Designing a minibinder against a Burkholderia DUF6932 family protein

How does a small helical protein cover a surface that is both greasy and charged? This site on a DUF6932 family protein from Burkholderia mixes leucines and aromatic rings, which favor burial, with arginines and acidic residues, which need water or a polar partner.

The target sequence: MTSKKQGRSTIEVKDEEYSADFGASGFLVDQVHLCTVEQINSGFVRPFPTSRTRPQIYDRFLTLRTAIEVIGVSAVQWLGDEFTSNAVHPESLDVVSVVPAHEADSLKEDHLAALFRFASRDAAHRVDGVCSPILLDAPANHPEREAFERAKVFWLMRLSRDVDGEPRGYIETKIDQGTEDAEE

The starting binder, 70 residues long: MKLEKLLKAFKVRQRVPAKALEIMEEKGLTEKEFEEVYEEFMDIFEELLEKFLNNDIDDDELEDLLDFYF

Backbone model:
Amino acid sequence: MTSKKQGRSTIEVKDEEYSADFGASGFLVDQVHLCTVEQINSGFVRPFPTSRTRPQIYDRFLTLRTAIEVIGVSAVQWLGDEFTSNAVHPESLDVVSVVPAHEADSLKEDHLAALFRFASRDAAHRVDGVCSPILLDAPANHPEREAFERAKVFWLMRLSRDVDGEPRGYIETKIDQGTEDAEE
Amino acid sequence: MKLEKLLKAFKVRQRVPAKALEIMEEKGLTEKEFEEVYEEFMDIFEELLEKFLNNDIDDDELEDLLDFYF
Repeated sequence: MTSKKQGRSTIEVKDEEYSADFGASGFLVDQVHLCTVEQINSGFVRPFPTSRTRPQIYDRFLTLRTAIEVIGVSAVQWLGDEFTSNAVHPESLDVVSVVPAHEADSLKEDHLAALFRFASRDAAHRVDGVCSPILLDAPANHPEREAFERAKVFWLMRLSRDVDGEPRGYIETKIDQGTEDAEE
Repeated sequence: MKLEKLLKAFKVRQRVPAKALEIMEEKGLTEKEFEEVYEEFMDIFEELLEKFLNNDIDDDELEDLLDFYF
């Protein structure tokens, strides 16, 4: 008989069940892997205690995530590239953050400028190994809808295929702190 | 900095991967072959966006330059 108080977000079965499912290629098996931030740590950082690169990459991911949270927009984030493999010392992570266009449209200038500057696209100057594009999810009748859809296809192709074109999995996580409260 | 210019800059930046996909499909380039071209395009577009945000070029000049490089 379980006497657990229901409604807690720390359901132990969910946290204990995640471990990275690497295929024969060394990358994640070919599917979308829904993870919390804690599960990303458990699957891709903690199992590699000798890694010289994974802590710095993960810390940069957390910095980007915190910046988005402070700005106050929601996002779906897709993570991939060498970090989402069984490499001991990956040198790269791609983090694609998809923000609803209407939330970006509602930002004040300083927050939008901060979001724009945190979205590093500089392939020559990776920030701690992390490339972090931000996409604005435009609704179907929006003039930028086609550009958004094609950019999304481009990034999902890069996340879901290795350099040889073979399928691989990628992580999806969410920034979902303000869906029910953003009023004030 | 003007809110409308920032939003446009975000949307222009989003057009680069959309164009990259189009070029890869049209020319049959591998991802490796295209990475050097993509990096150069990103450098060019980021410089143009900075000029646009600093009011060194206007909307029409930005679009003309994007059409030249697209």

Every structure and binding effect here is computed, not measured. Each round compares a changed binder with the parent sequence, the best design so far, and only changes that improve on it are carried forward.

Q: In the binder's first helix, Phe10 nestles among target Leu112, Leu115, Phe116, Ile134 and Leu136, while Arg13 hydrogen-bonds to the target backbone at Phe116 and Ala119. Tell me plainly whether p.Phe10Asp with p.Arg13Pro helps or harms.

A: Harms greatly, by prediction, and the binder cannot be reliably placed. Aspartate probably suits this oily patch poorly, and proline may disrupt the helix.

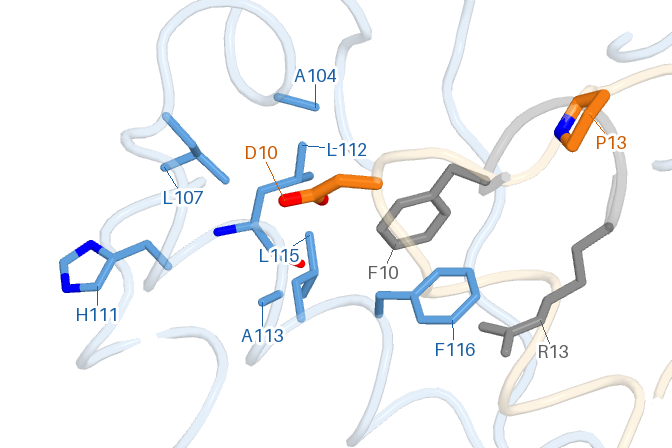
Changes p.Phe10Asp and p.Arg13Pro are overlaid on the parent's pose near target Leu112 and Phe116, with old side chains gray, new ones orange and target residues blue. Each close-up shows one of several predicted models, with close polar atoms joined by dashes; a bond that most other predictions lack is treated as absent in the text.

Q: Binder Ala9 touches target Phe116 and Ala20 touches target Phe154; in the second helix, Glu31 and Glu39 graze target Arg158 and Ala124, respectively. Verdict on p.Ala9Phe, p.Ala20Lys, p.Glu31Asp and p.Glu39His?

A: Predicted to be detrimental. No dependable complex emerges, so crowding where the alanines sit is only a guess.

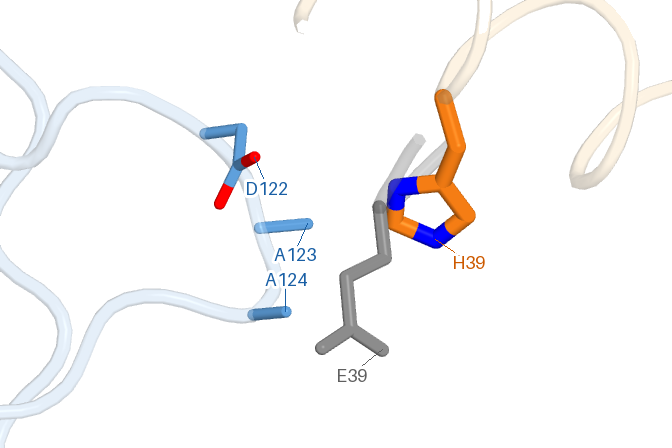
Change p.Glu39His appears beside target Asp122, Ala123 and Ala124.

Q: Binder Lys11 lies against target Glu144, Glu31 skims target Arg158, and Glu35 forms a salt bridge with that arginine. Is binding better with p.Lys11Ile, p.Glu31Asp and p.Glu35Phe?

A: Yes, predicted better, and this becomes the parent sequence. Ile11 adds target Phe148, Asp31 pairs with target Arg161, and Phe35 rests on target Phe154 and Arg158. Extra nonpolar burial and the new charge pair may both contribute.

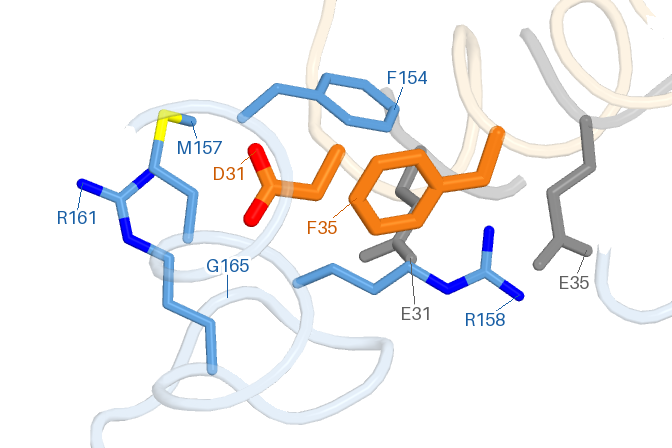
Changes p.Glu31Asp and p.Glu35Phe appear with target Phe154, Arg158 and Arg161.

Q: Binder Leu6 and Phe10 cover the patch around target Leu112, while Leu21 and Met24 share target Met157. Do p.Leu6Phe, p.Phe10Trp, p.Leu21Tyr and p.Met24Leu help or harm?

A: They harm predicted binding. Trp10 adds a hydrogen bond to target Ile134's backbone, but Tyr21 loses target Arg150, Leu24 has no lasting partner, and binder Asp31's salt bridge disappears. The larger rings may shift the helix.

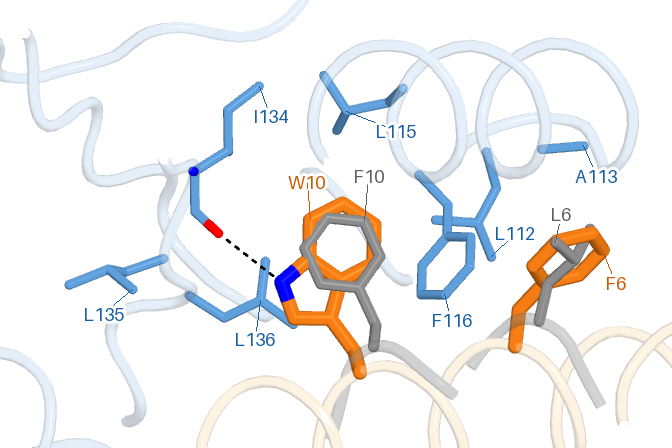
Changes p.Phe10Trp and p.Leu6Phe appear with target Leu112, Phe116 and Ile134.

Q: Binder Phe10 fills its hydrophobic patch, Glu22 brushes target Arg150, and Asp43 sits near the like-charged target Asp122. Verdict on p.Phe10Ala, p.Glu22Tyr and p.Asp43Ala?

A: Detrimental, as modelled. Tyr22 hydrogen-bonds to target Arg150 and Ala43 removes a repulsion, but Ala10 reaches only target Phe116. Losing the buried ring probably outweighs those gains.

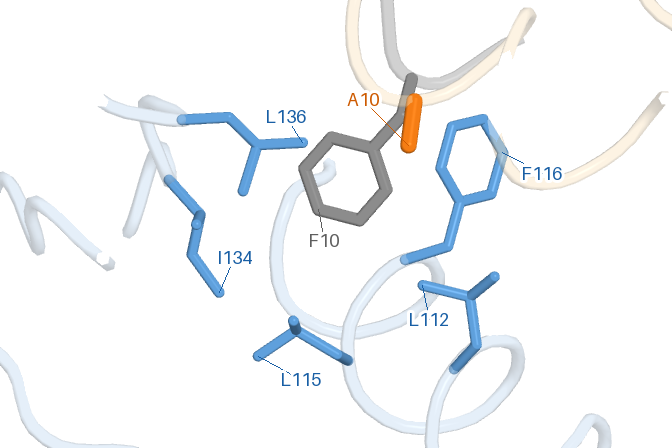
Change p.Phe10Ala appears among target Leu115, Phe116, Ile134 and Leu136.

Q: Binder Ala9 meets target Phe116, Pro17 sits against target Ala151 and Phe154, and Asp43 neighbors target Asp122. Is binding better with p.Ala9Leu, p.Pro17His and p.Asp43Glu?

A: No, predicted to be much worse. His17 hydrogen-bonds to target Trp155, but target Phe116 loses its hydrogen bond from binder Arg13 and its contact with binder Leu53. Bulk at 9 or 17 may wedge the surfaces apart.

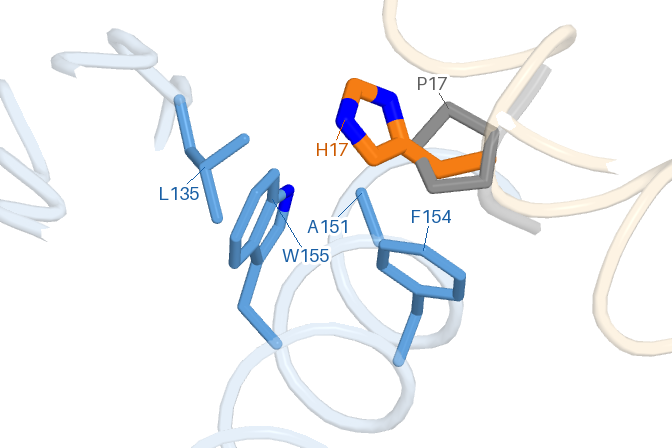
Change p.Pro17His appears with target Ala151, Phe154 and Trp155.

Q: Binder Gln14 lies among target Leu135, Phe148 and Ala151 and hydrogen-bonds to target Leu136's backbone; Met42 touches target Arg121 and Asp122. Do p.Gln14Lys and p.Met42Phe help or harm?

A: They harm predicted binding severely, leaving no trustworthy arrangement. Plausibly, lysine buries a charge where a neutral amide fits, though this round cannot separate the changes.

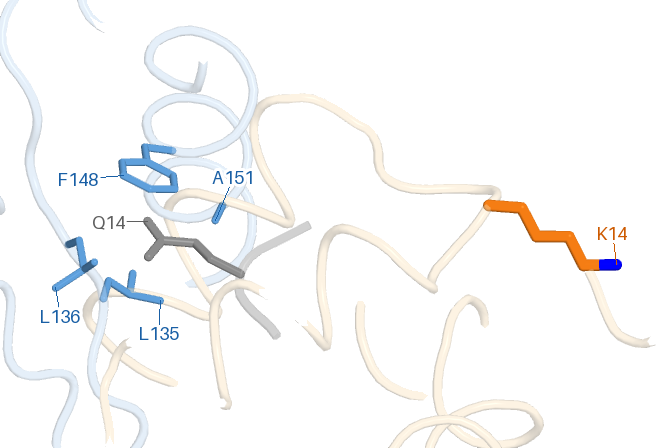
Change p.Gln14Lys is overlaid on the parent's pose near target Leu135, Leu136 and Phe148.

Q: Binder Leu3 touches target Leu112, and Ala18 fits against target Ala147 and Arg150. Verdict on p.Leu3Val and p.Ala18Asn?

A: Strongly detrimental, by prediction. Val3 meets target Glu109 instead, Asn18 keeps only target Arg150, and binder Leu21 loses target Arg150, Val153 and Met157. Asparagine may be lifting this stretch of helix away.

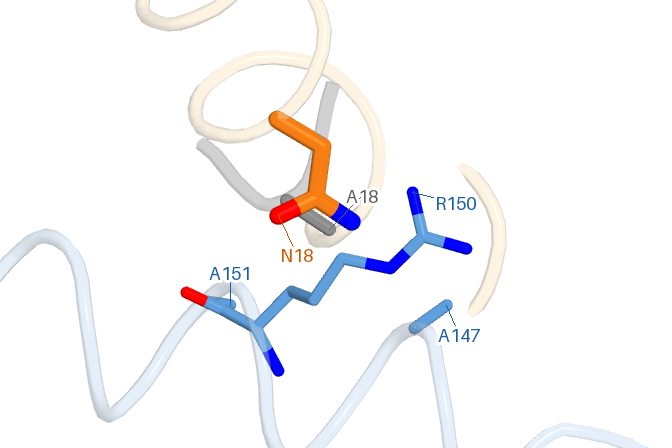
Change p.Ala18Asn appears with target Ala147, Arg150 and Ala151.

Q: Binder Leu3 touches target Leu112, Ala9 and Leu53 meet target Phe116, and Phe34 leans on target Phe154. Is binding better with p.Leu3Lys, p.Ala9Gly, p.Phe34Ala and p.Leu53Phe?

A: Yes, predicted to be far better, giving a new parent sequence. Lys3 retains target Leu112 and hydrogen-bonds to the target backbone at Asp105 and Leu107. Phe53 stays on target Phe116, while Gly9 and Ala34 make only glancing contact. Lysine's greasy stem and polar tip offer an attractive explanation, but the credit is shared.

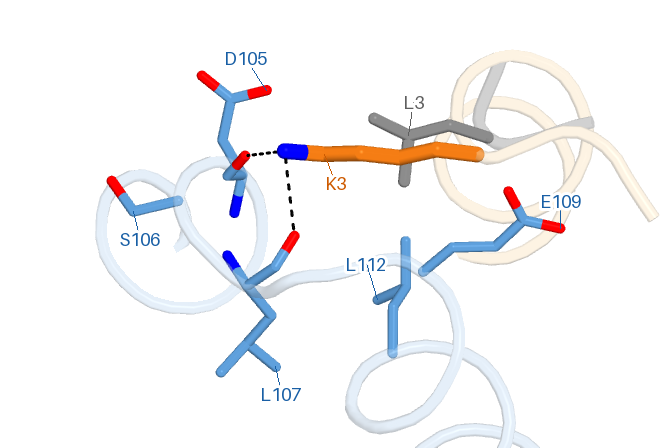
Change p.Leu3Lys appears with target Asp105, Leu107 and Leu112.

Q: Binder Leu21 touches target Arg150, Val153 and Phe154; Tyr38 meets target Phe154 and Trp155 and hydrogen-bonds to target Arg121's backbone; Phe53 touches target Phe116. Do p.Leu21Met, p.Tyr38His and p.Phe53Leu help or harm?

A: Neither, really, in the prediction. His38 loses the hydrogen bond but keeps both aromatic neighbors, Met21 touches target Phe154 and Met157, and Leu53 retains target Phe116. Covering the rings may suffice.

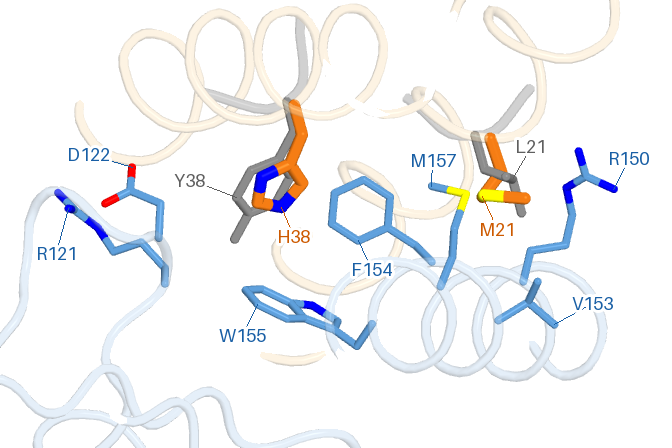
Changes p.Tyr38His and p.Leu21Met appear with target Arg121, Phe154 and Met157.

Q: In this parent sequence, Arg13 lies along target Phe116 and Met42 along target Arg121. Verdict on p.Arg13Leu and p.Met42Trp?

A: Highly detrimental, as computed. Leu13 touches target Phe116 and Ser120, Trp42 moves to target Ala123 and Ala124, and binder Ile11 loses target Phe148. These contacts hardly explain so large a drop.

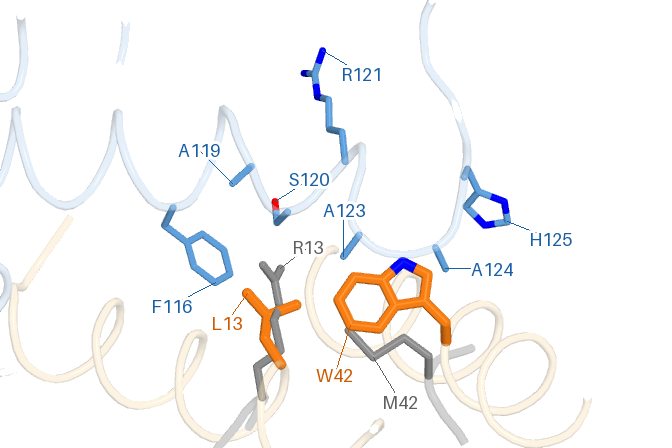
Changes p.Arg13Leu and p.Met42Trp appear with target Phe116, Arg121 and Ala124.

Q: Binder Leu6 and Arg13 share target Phe116, Glu22 grazes target Arg150, and Met42 touches target Arg121. Is binding better with p.Leu6Met, p.Arg13Val, p.Glu22Tyr and p.Met42Gln?

A: No, predicted worse. Met6 loses target Phe116, although Gln42 gains a hydrogen bond to target Ser120's backbone. Thinner cover of the ring, or valine's poor fit to helices, may be responsible.

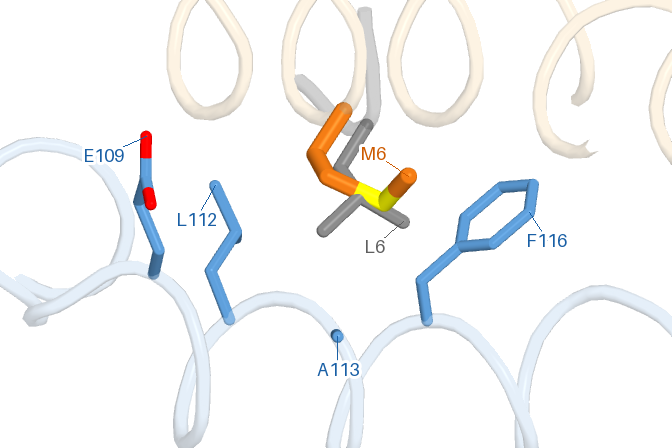
Change p.Leu6Met appears with target Leu112, Ala113 and Phe116.

Q: Binder Pro17 sits against target Ala151 and Phe154, and Met24 against target Met157. Tell me plainly whether p.Pro17Ala with p.Met24Lys helps or harms.

A: Helps, by prediction, and both enter the parent sequence. Each keeps those partners, though Lys24 approaches the positive target Arg161. The gain may come from the helix itself, since alanine stays small and restores the backbone hydrogen-bond donor that proline lacks, but neither change is tested alone.

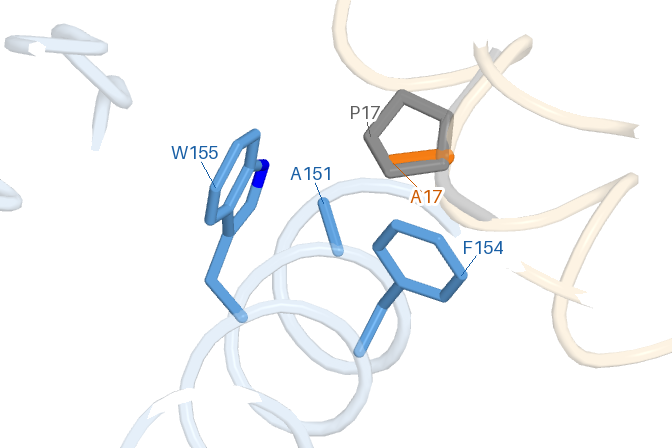
Change p.Pro17Ala appears with target Ala151, Phe154 and Trp155.

Q: Binder Lys2 skims target Glu109, while Asp31 touches target Met157 and pairs with target Arg161. Verdict on p.Lys2Asn and p.Asp31Pro?

A: Neutral, as modelled, so the parent sequence stands. Asn2 remains peripheral, and Pro31 rests against target Met157, Arg161 and Gly165, perhaps compensating for the lost salt bridge.

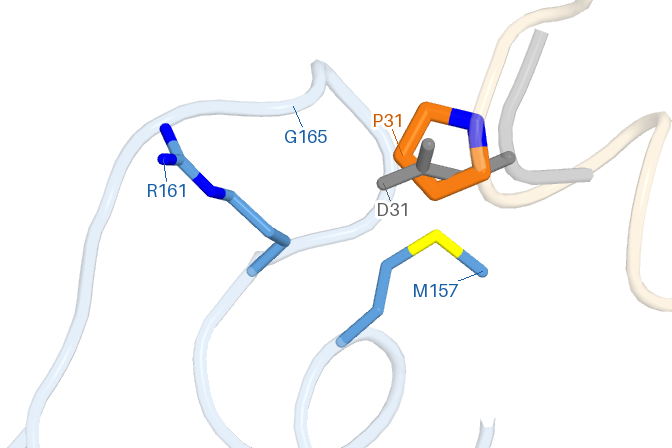
Change p.Asp31Pro appears with target Met157, Arg161 and Gly165.

Q: Binder Leu6 spans target Leu112, Ala113 and Phe116, Met42 touches target Arg121, and Phe53 meets target Phe116. Is binding better with p.Leu6Tyr, p.Met42Phe and p.Phe53Leu?

A: No, predicted about the same. Tyr6 and Leu53 keep those partners, while Phe42 shifts to target Ser120, Ala123 and Ala124. Tolerance of Phe42 here points suspicion at p.Gln14Lys in their earlier pairing.

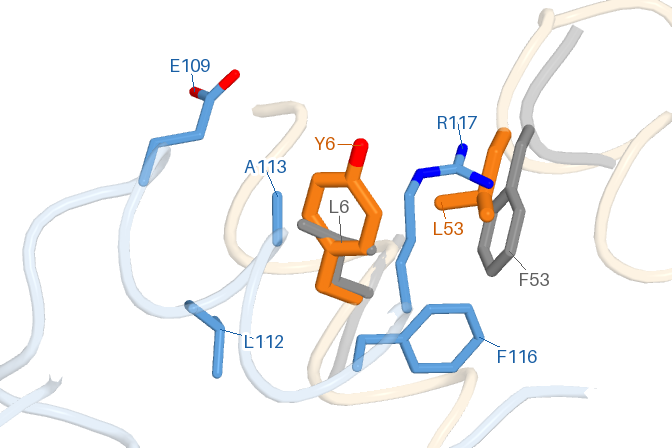
Changes p.Leu6Tyr and p.Phe53Leu appear with target Leu112, Ala113 and Phe116.

Q: Binder Leu6 and Arg13 touch target Phe116, the arginine also bonding to its backbone; Ala20 and Phe35 share target Phe154. Do p.Leu6Ile, p.Arg13Gln, p.Ala20Val and p.Phe35Trp help or harm?

A: Neither, by prediction. Gln13 loses the hydrogen bond and Trp35 loses target Met157, but the other packing survives, which probably accounts for the tolerance.

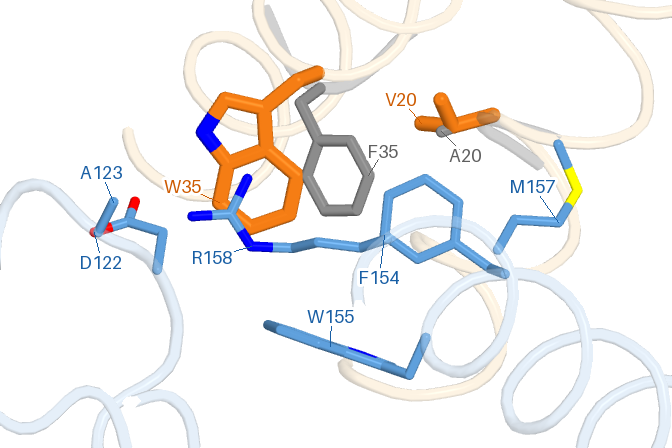
Changes p.Phe35Trp and p.Ala20Val appear with target Phe154, Trp155 and Arg158.

Q: Binder Leu7 touches target Leu112, Arg13 holds target Phe116, Glu25 pairs with target Arg150, and Phe35 spans target Phe154, Trp155, Met157 and Arg158. Verdict on p.Leu7Val, p.Arg13Gly, p.Glu25Tyr and p.Phe35Ala?

A: Detrimental to predicted binding. Val7 and Ala35 scarcely reach the target, Gly13 lets go, and Tyr25 trades the salt bridge for contact with target Met157. Lost burial at several places is the likely cost.

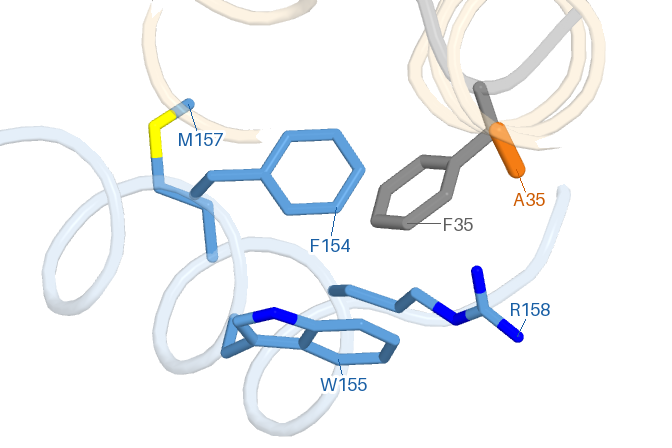
Change p.Phe35Ala appears with target Phe154, Trp155, Met157 and Arg158.

Q: Binder Lys3 bonds to the target backbone at Asp105 and Leu107, Leu7 touches target Leu112, Gly9 grazes target Phe116, and Ala17 meets target Ala151 and Phe154. Is binding better with p.Lys3Arg, p.Leu7Gln, p.Gly9Pro and p.Ala17Lys?

A: No, predicted far worse, with no credible placement. Proline within the helix and a long, charged residue at 17 are reasonable suspects.

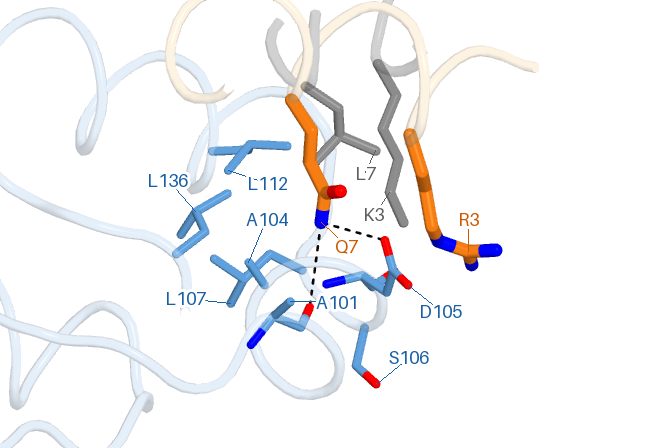
Changes p.Lys3Arg and p.Leu7Gln appear with target Asp105, Leu107 and Leu112.

The best design carries p.Leu3Lys, p.Ala9Gly, p.Lys11Ile, p.Pro17Ala, p.Met24Lys, p.Glu31Asp, p.Phe34Ala, p.Glu35Phe and p.Leu53Phe. Its interface is confidently modelled, and it is predicted to bind far better than the start.

Its sequence: MKKEKLLKGFIVRQRVAAKALEIKEEKGLTDKEAFEVYEEFMDIFEELLEKFFNNDIDDDELEDLLDFYF

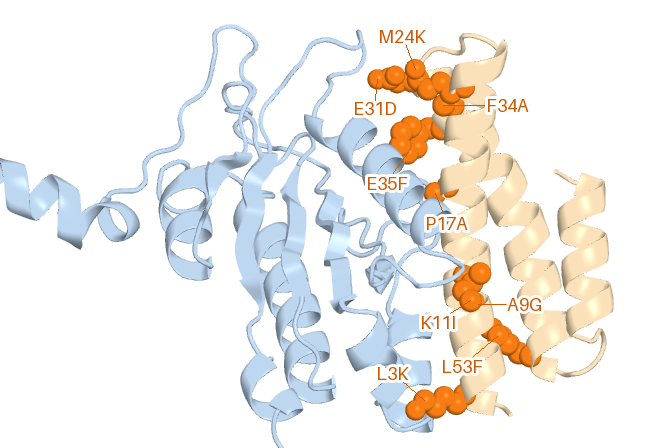
The whole final complex shows the target pale blue, the binder pale orange and side chains differing from the start as orange spheres.

What, then, does this target want? Because changes always come in groups, preferences at single positions remain inferences. On the binder's first helix, the predictions favor Phe10 in the patch around target Phe116 and Leu136, with hydrophobic neighbors at 6, 7 and 11. They favor polar side chains that reach the target backbone, namely Lys3 and Gln14, and a long polar residue, arginine or glutamine, at 13. Binder positions 9, 17 and 18 fare best when small.

On the second helix, the predictions favor aromatic rings at 35 and 38 against target Phe154 and Trp155, and accept leucine or phenylalanine at 53. They discourage shrinking binder residues 10 and 35, putting charge at 10 or 14, crowding the small positions and introducing proline into the first helix. An added hydrogen bond is not expected to rescue a design that gives up its close packing.